User: How can a binder cover a greasy strip between helices while also satisfying the charged and polar groups along its edges? That is the problem at this site on a DUF4398 domain-containing protein from Arthrobacter.

The target sequence is: MSRLRMVSVAAVLLAGTALTGCESAGLEPGTAEELQGEVSAVTEAASAGRYQEALQDLDDLTVRLETATRQGEVSANRGQRIGEAIDAVRLSLETEISLQK

The starting 92-residue minibinder is: SKKTAKELKEEIEEVIEEIEDGNFDLIEELEELLDEYLDAADEENSFDKIEIRLKIHKALMKVRRELGEDDEAVKKAMEKSHKRLFKSIKEQ

Predicted structure:
Amino acid sequence: MSRLRMVSVAAVLLAGTALTGCESAGLEPGTAEELQGEVSAVTEAASAGRYQEALQDLDDLTVRLETATRQGEVSANRGQRIGEAIDAVRLSLETEISLQK
Amino acid sequence: SKKTAKELKEEIEEVIEEIEDGNFDLIEELEELLDEYLDAADEENSFDKIEIRLKIHKALMKVRRELGEDDEAVKKAMEKSHKRLFKSIKEQ
Repeated sequence: MSRLRMVSVAAVLLAGTALTGCESAGLEPGTAEELQGEVSAVTEAASAGRYQEALQDLDDLTVRLETATRQGEVSANRGQRIGEAIDAVRLSLETEISLQK
Repeated sequence: SKKTAKELKEEIEEVIEEIEDGNFDLIEELEELLDEYLDAADEENSFDKIEIRLKIHKALMKVRRELGEDDEAVKKAMEKSHKRLFKSIKEQ
């Protein structure tokens, strides 16, 4: 079994952030585009093994999601699903950080 | 007939669970589903894209842990993926 083929395919799946298609000219820019940018920051840091930085970026994402949900820019249901996904990633990052020590 | 973004999201989520259960051969299928999803998705799917990306990221962290981060080939594949991600952002 070649681990090289498995790793190469997995690494490629991190692409695709530029396709959100958010246009904005005002003070309420695409909330989804802003959140997508935060996801890209988390993904980039974690892929480079900078797990503490990725965790900080994930905290920023969490705060922006909570604000967007309170302001009605994201439905409560979507906010909950994204929040659950964030929590799962946070656990993974905390695990990686713990194992580094 | 073509699958809707909603149908593709459900398939992606099922494949992610299988990958997390250890069926790493499905990573290529996930890549193909993701490409198809991104073609089908529009502005109203923007928040679903966020959710999907986070789930994929979690799964890939598990794959990397199970395949070993110390492997030099794994390190080089991750570096290549980073460059490809940057290129994909420029394709507009």

Expert: It has to match both shape and charge, which the starting design attempts mainly through helix 3. All structures here are predicted, and the binding verdicts are computed from them, not measured. Each design is compared with the parent, the best binder so far.

User: What does the binder mutation Gln92→Tyr do?

Expert: Gln92 ends the binder chain and has no lasting contact with the target. Computed binding nevertheless goes down sharply. No reliable pose emerges, and the contacts do not explain the loss.

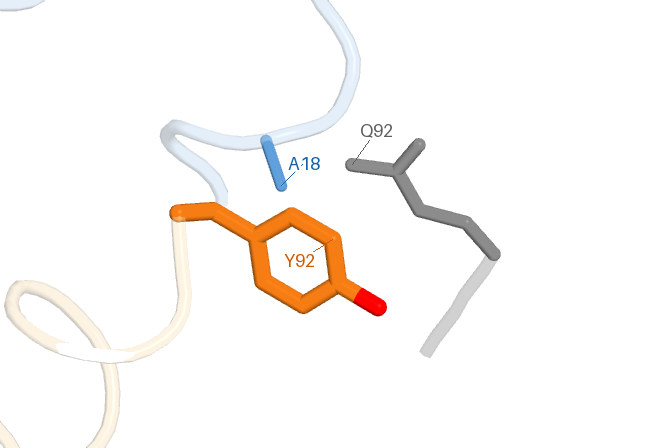
Gln92→Tyr is overlaid on the parent's pose near target Ala18, with the old side chain gray, the new one orange and target residues blue. In every panel, a dashed line is a polar contact in that particular model; the description keeps to bonds found in a majority of the models.

User: And Ile50→Leu, in helix 3?

Expert: Ile50 nestles against target Ala32, Leu35, Gln36 and Ile82. Leucine comes out behind in the prediction, with its placement uncertain. The two residues are the same size, so branching probably matters here.

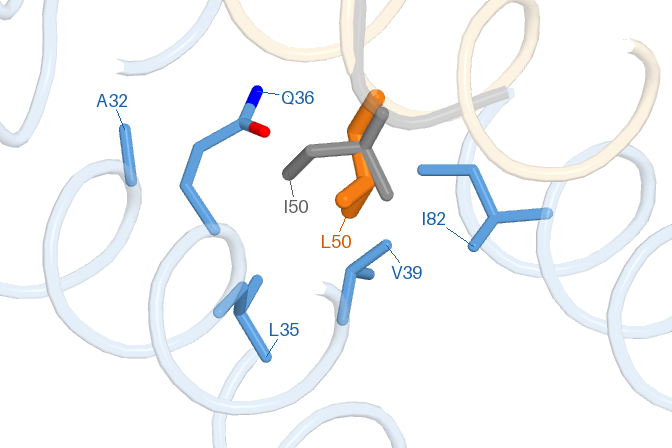
Ile50→Leu is shown with target Ala32, Leu35, Gln36, Val39 and Ile82.

User: What about Arg64→Ala?

Expert: This helix 3 arginine lies against target Ser47 and hydrogen-bonds to Tyr51 and the backbone of Ala46 and Ser47. Computed binding goes far down, leaving no dependable pose. Alanine's lack of reach and side-chain hydrogen bonds is a likely cause.

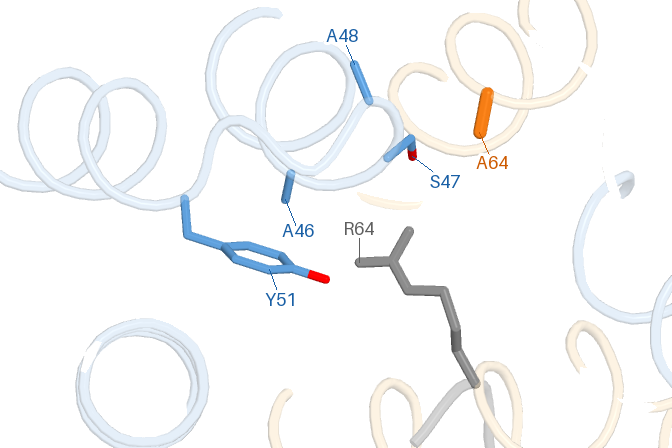
Arg64→Ala is overlaid on the parent's pose beside target Ala46, Ser47, Ala48 and Tyr51.

User: Suppose Ile50→Leu is paired with Arg84→Ala?

Expert: Ile50 sits in the patch around target Leu35, while Arg84, in helix 4, has no regular target partner. The pair comes out behind in the prediction. Leu50 trades target Ala32 for Val39, Ala84 stays unengaged, and the binder shifts, breaking its Arg65 salt bridge to target Glu96. Leucine may seat the helix differently.

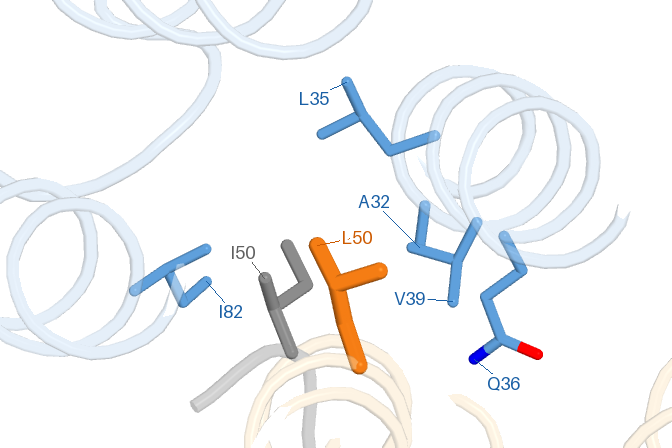
Ile50→Leu appears among target Ala32, Leu35, Gln36, Val39 and Ile82.

User: How do Glu66→Lys and Glu69→Lys fare together?

Expert: Glu66, in helix 3, makes no consistent contact, and loop residue Glu69 sits near the like-charged target Glu96. Computed binding goes down steeply, with no trustworthy pose. Any relief of repulsion seems outweighed, perhaps by disturbed charge pairing within the binder.

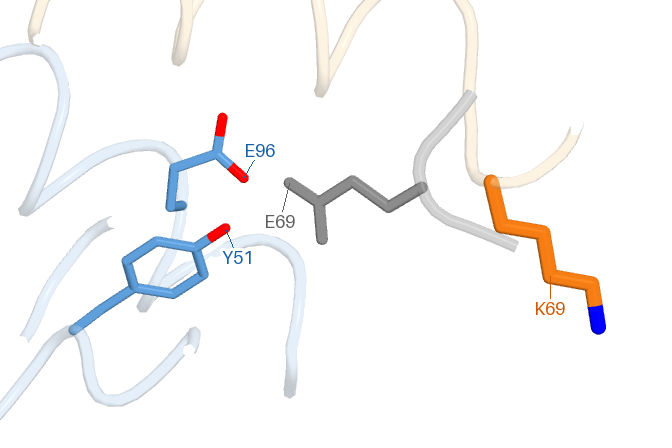
Glu69→Lys is overlaid on the parent's pose near target Tyr51 and Glu96.

User: What happens with Arg65→Gly?

Expert: From helix 3, Arg65 forms a salt bridge with target Glu96 and leans on Leu99. This design comes out far behind in the prediction and cannot be placed reliably. Glycine removes the charged side chain and may also loosen the helix.

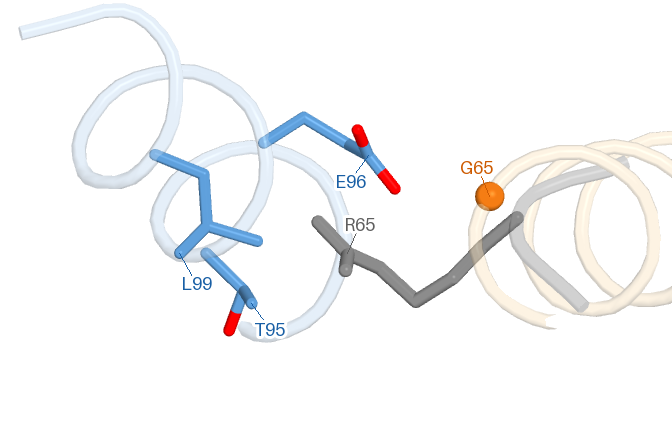
Arg65→Gly is overlaid on the parent's pose beside target Thr95, Glu96 and Leu99.

User: And Arg64→Val?

Expert: Arg64 supplies the hydrogen bonds to target Ala46, Ser47 and Tyr51. With valine, computed binding goes down heavily and the pose is unresolved. A short, nonpolar branch presumably cannot serve those polar groups.

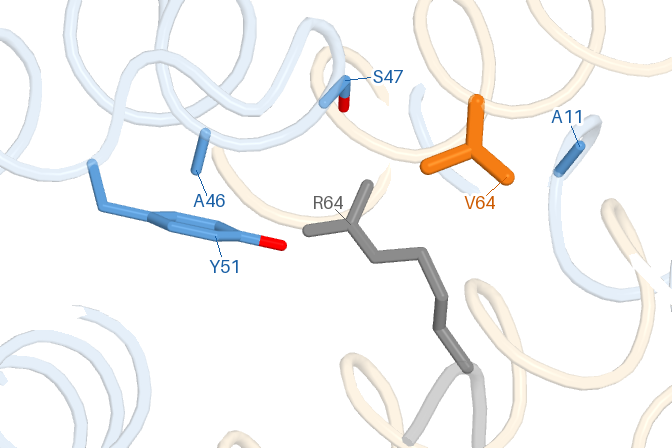
Arg64→Val is overlaid on the parent's pose with target Ala11, Ala46, Ser47 and Tyr51.

User: What about Arg64→Gly?

Expert: The same bonds around target Ser47 are at stake. Glycine comes out behind in the prediction, though by less than alanine or valine. The binder shifts, and Gly64 holds no steady contact. Lost hydrogen bonds could account for all three results, but not for glycine's milder one.

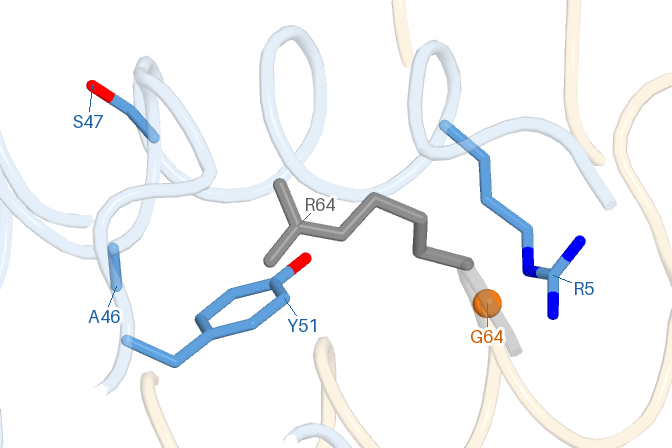
Arg64→Gly is shown with target Arg5, Ala46, Ser47 and Tyr51.

User: What does Val74→Thr do in the binder's helix 4?

Expert: That valine has no stable contact with the target. Computed binding goes down. Threonine makes none either, but the pose moves, and binder Phe47 loses target Thr31, binder Arg53 loses a hydrogen bond to target Gln36, and binder His82 leaves target Glu44. The added hydroxyl may disturb the binder's own packing.

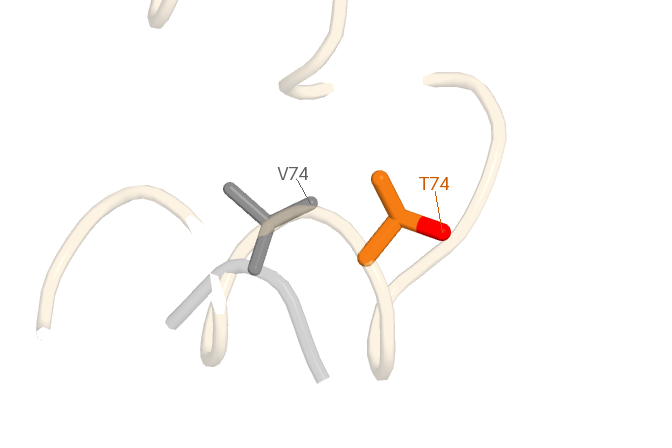
Val74→Thr is shown with the parent overlaid on the new pose and no target residue close enough to draw.

User: How about Phe47→Trp?

Expert: Phe47, early in helix 3, fills a pocket of target Thr31, Ala32, Leu35, Val74, Arg78 and Ile82. The design comes out far behind in the prediction, without a convincing pose. The larger ring may not fit as this parent sits.

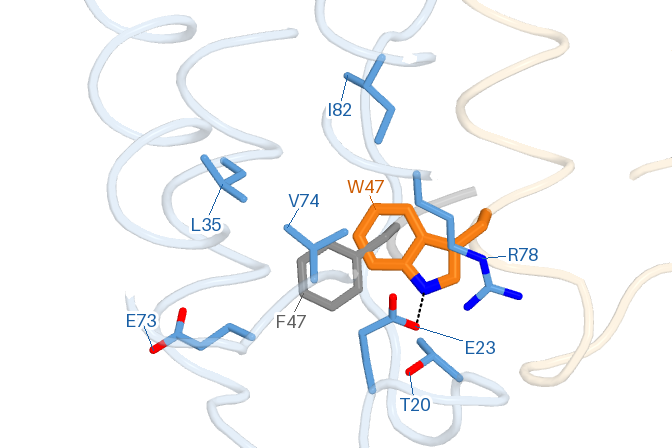
Phe47→Trp is shown with target Thr20, Glu23, Leu35, Glu73, Val74, Arg78 and Ile82.

User: And Arg64→Leu with Ile89→Leu?

Expert: Arg64 bonds to target Ala46, Ser47 and Tyr51, whereas Ile89, in helix 4, has no persistent partner. Computed binding goes down a long way, and no pose is well supported. Losing arginine is the likelier cause, although this design does not separate the mutations.

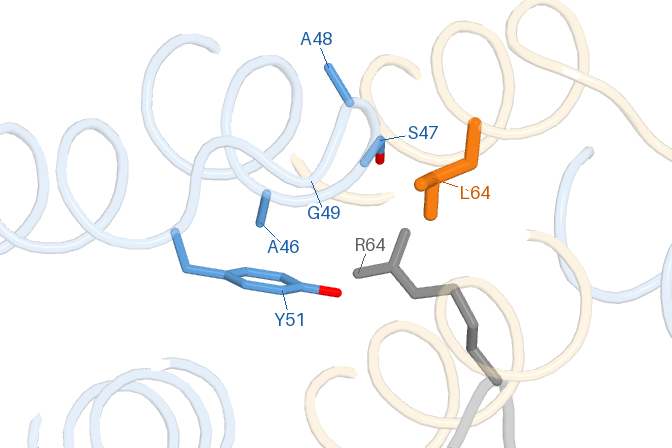
Arg64→Leu is overlaid on the parent's pose beside target Ala46, Ser47, Ala48, Gly49 and Tyr51.

User: What comes of Ser81→Val?

Expert: Binder Ser81, in helix 4, does not regularly touch the target. Computed binding goes up, and this design becomes the parent. Val81 also stays off the target, but the pose shifts: binder Phe86 meets target Thr43 and Glu44, while binder Arg64 loses its hydrogen bonds, so those are dispensable in this pose. Valine may act indirectly, by changing how the binder's helices pack.

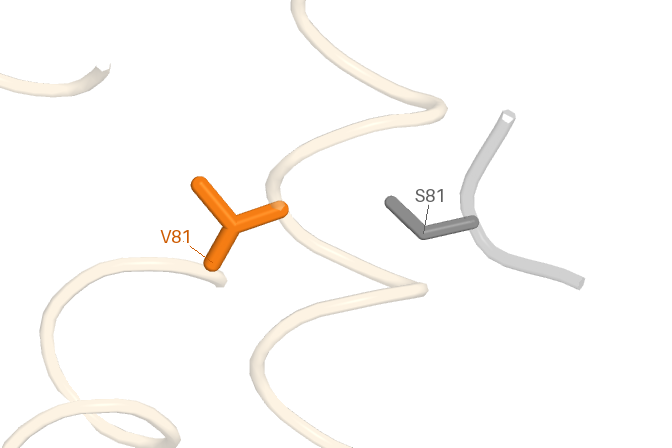
Ser81→Val is shown with the previous parent overlaid on the new pose and no target residue within drawing range.

User: What about Phe47→Trp with Lys58→Ala on this parent?

Expert: Phe47 now touches target Thr31, Leu35, Val74, Arg78 and Ile82, and Lys58, in helix 3, rests on target Ala88. The pair comes out ahead in the prediction, and both mutations are kept.

Trp47 retains those pocket contacts, adds target Ala32 and Ala68, and hydrogen-bonds to the backbone of Glu73. Ala58 touches target Ala88 and Val89, while binder Lys49 and Arg65 settle against target Gln36 and Glu96, respectively. Given its earlier result, tryptophan seems to need Val81, Ala58 or both.

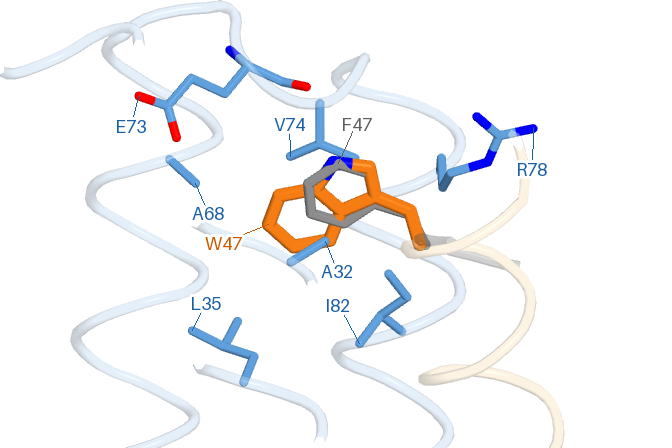
Phe47→Trp is shown among target Ala32, Leu35, Ala68, Glu73, Val74, Arg78 and Ile82.

User: How do Arg53→Glu and Leu54→Tyr do?

Expert: Both sit midway along helix 3. Arg53 hydrogen-bonds to target Gln36 and Ser40 and touches Val39, while Leu54 fits among target Val39, Leu61, Ala85 and Val89. Computed binding goes down sharply, with no credible pose. Glutamate cannot donate arginine's hydrogen bonds and tyrosine may crowd the hollow, so either could be responsible.

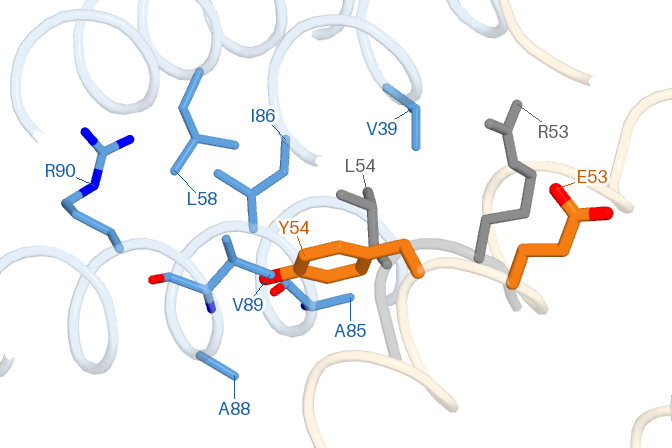
Leu54→Tyr and Arg53→Glu are overlaid on the parent's pose with target Val39, Leu58, Ala85, Ile86, Ala88, Val89 and Arg90.

User: And Trp47→His?

Expert: Trp47 fills the pocket around target Leu35 and bonds to the Glu73 backbone. In the prediction, histidine comes out behind. It touches target Pro29 instead, and its backbone bonds to target Gln36, while binder Ser46 loses such a bond. The smaller, more polar ring probably suits the pocket poorly.

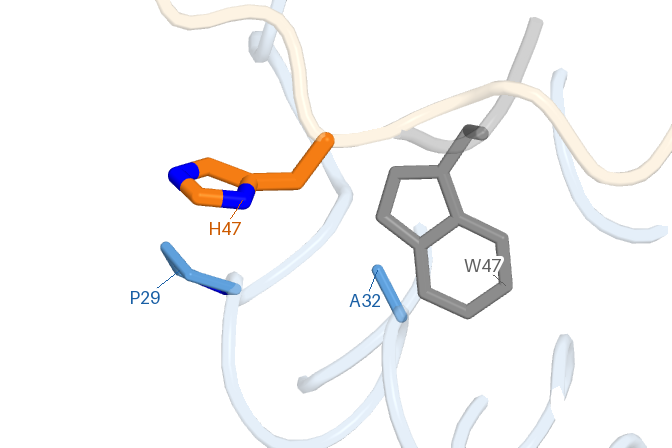
Trp47→His is shown near target Pro29 and Ala32, with the parent overlaid on the new pose.

User: What does Ile50→Tyr do?

Expert: In this parent, Ile50 contacts target Ala32, Leu35 and Gln36. Computed binding goes far down. The binder adopts a different pose, where Tyr50 has no lasting contact, suggesting that the ring is too bulky for the patch.

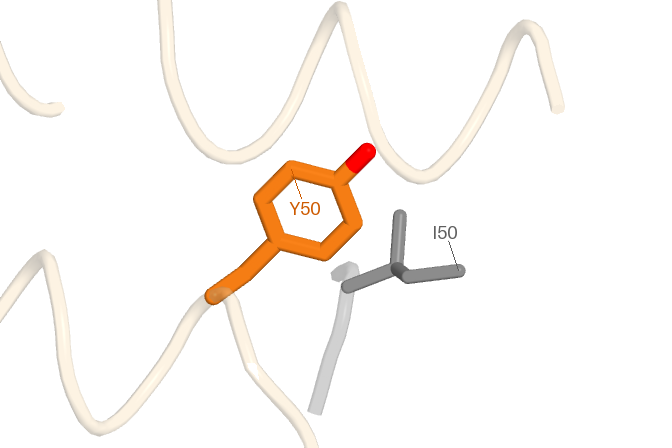
Ile50→Tyr is shown with the parent overlaid on the new pose and no target residue near enough to draw.

User: What about Leu85→Phe?

Expert: Binder Leu85, in helix 4, has no consistent target contact. The design comes out far ahead in the prediction and becomes the parent. Phe85 only grazes target Gln36. Binder Ser46, Arg53 and Met61 gain packing against target Pro29, Ser40 and Ala46, respectively, while binder Ser46 and Lys49 let go of target Gln36 and binder His57 leaves target Val89. So light a touch hardly explains the gain, which may come from a resettling of the interface.

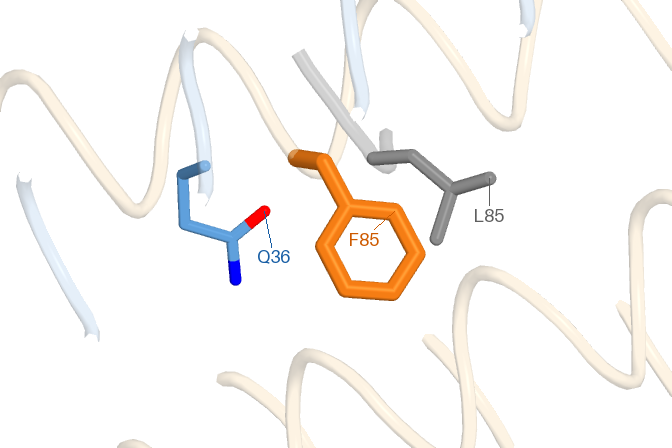
Leu85→Phe is shown near target Gln36, with the previous parent overlaid on the new pose.

User: Which design is best overall, and what does this target want?

Expert: The best carries Phe47→Trp, Lys58→Ala, Ser81→Val and Leu85→Phe. It comes out far ahead of the start in the prediction, with a confidently modelled interface.

Its sequence is: SKKTAKELKEEIEEVIEEIEDGNFDLIEELEELLDEYLDAADEENSWDKIEIRLKIHAALMKVRRELGEDDEAVKKAMEKVHKRFFKSIKEQ

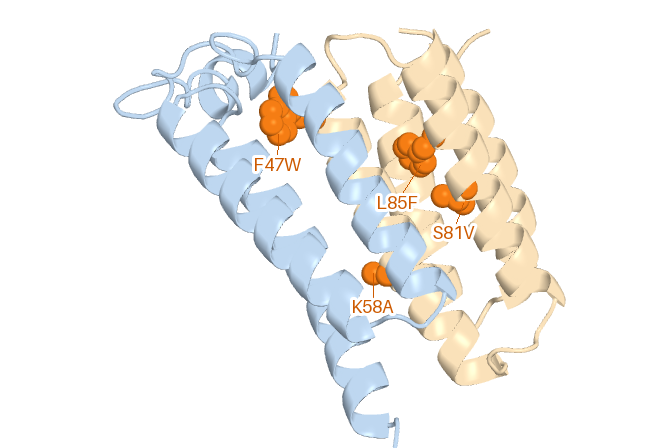
The whole final complex shows the target in pale blue and the binder in pale orange, with side chains that differ from the start as orange spheres.

The predictions favor a helix that lays nonpolar side chains along the target's greasy strip. On the binder, that means a large aromatic at 47, with tryptophan favored only alongside Ala58 and Val81, and isoleucine at 50. Leu54, Ala58 and Met61 continue that face, though none is varied alone.

At the edges, binder Asp48 and Glu51 pair with target Arg81, binder Arg53 bonds to target Gln36 and Ser40, and binder Arg65 pairs with target Glu96. Binder Arg64 again bonds to target Ala46, Ser47 and Tyr51 in the best design. In helix 4, hydrophobic Val81 and Phe85 are favored despite little or no target contact.

The predictions disfavor replacing binder Arg64 or Arg65, histidine at 47, leucine or tyrosine at 50, threonine at 74 and tyrosine at 92. They also argue against pairing Glu53 with Tyr54, or Lys66 with Lys69.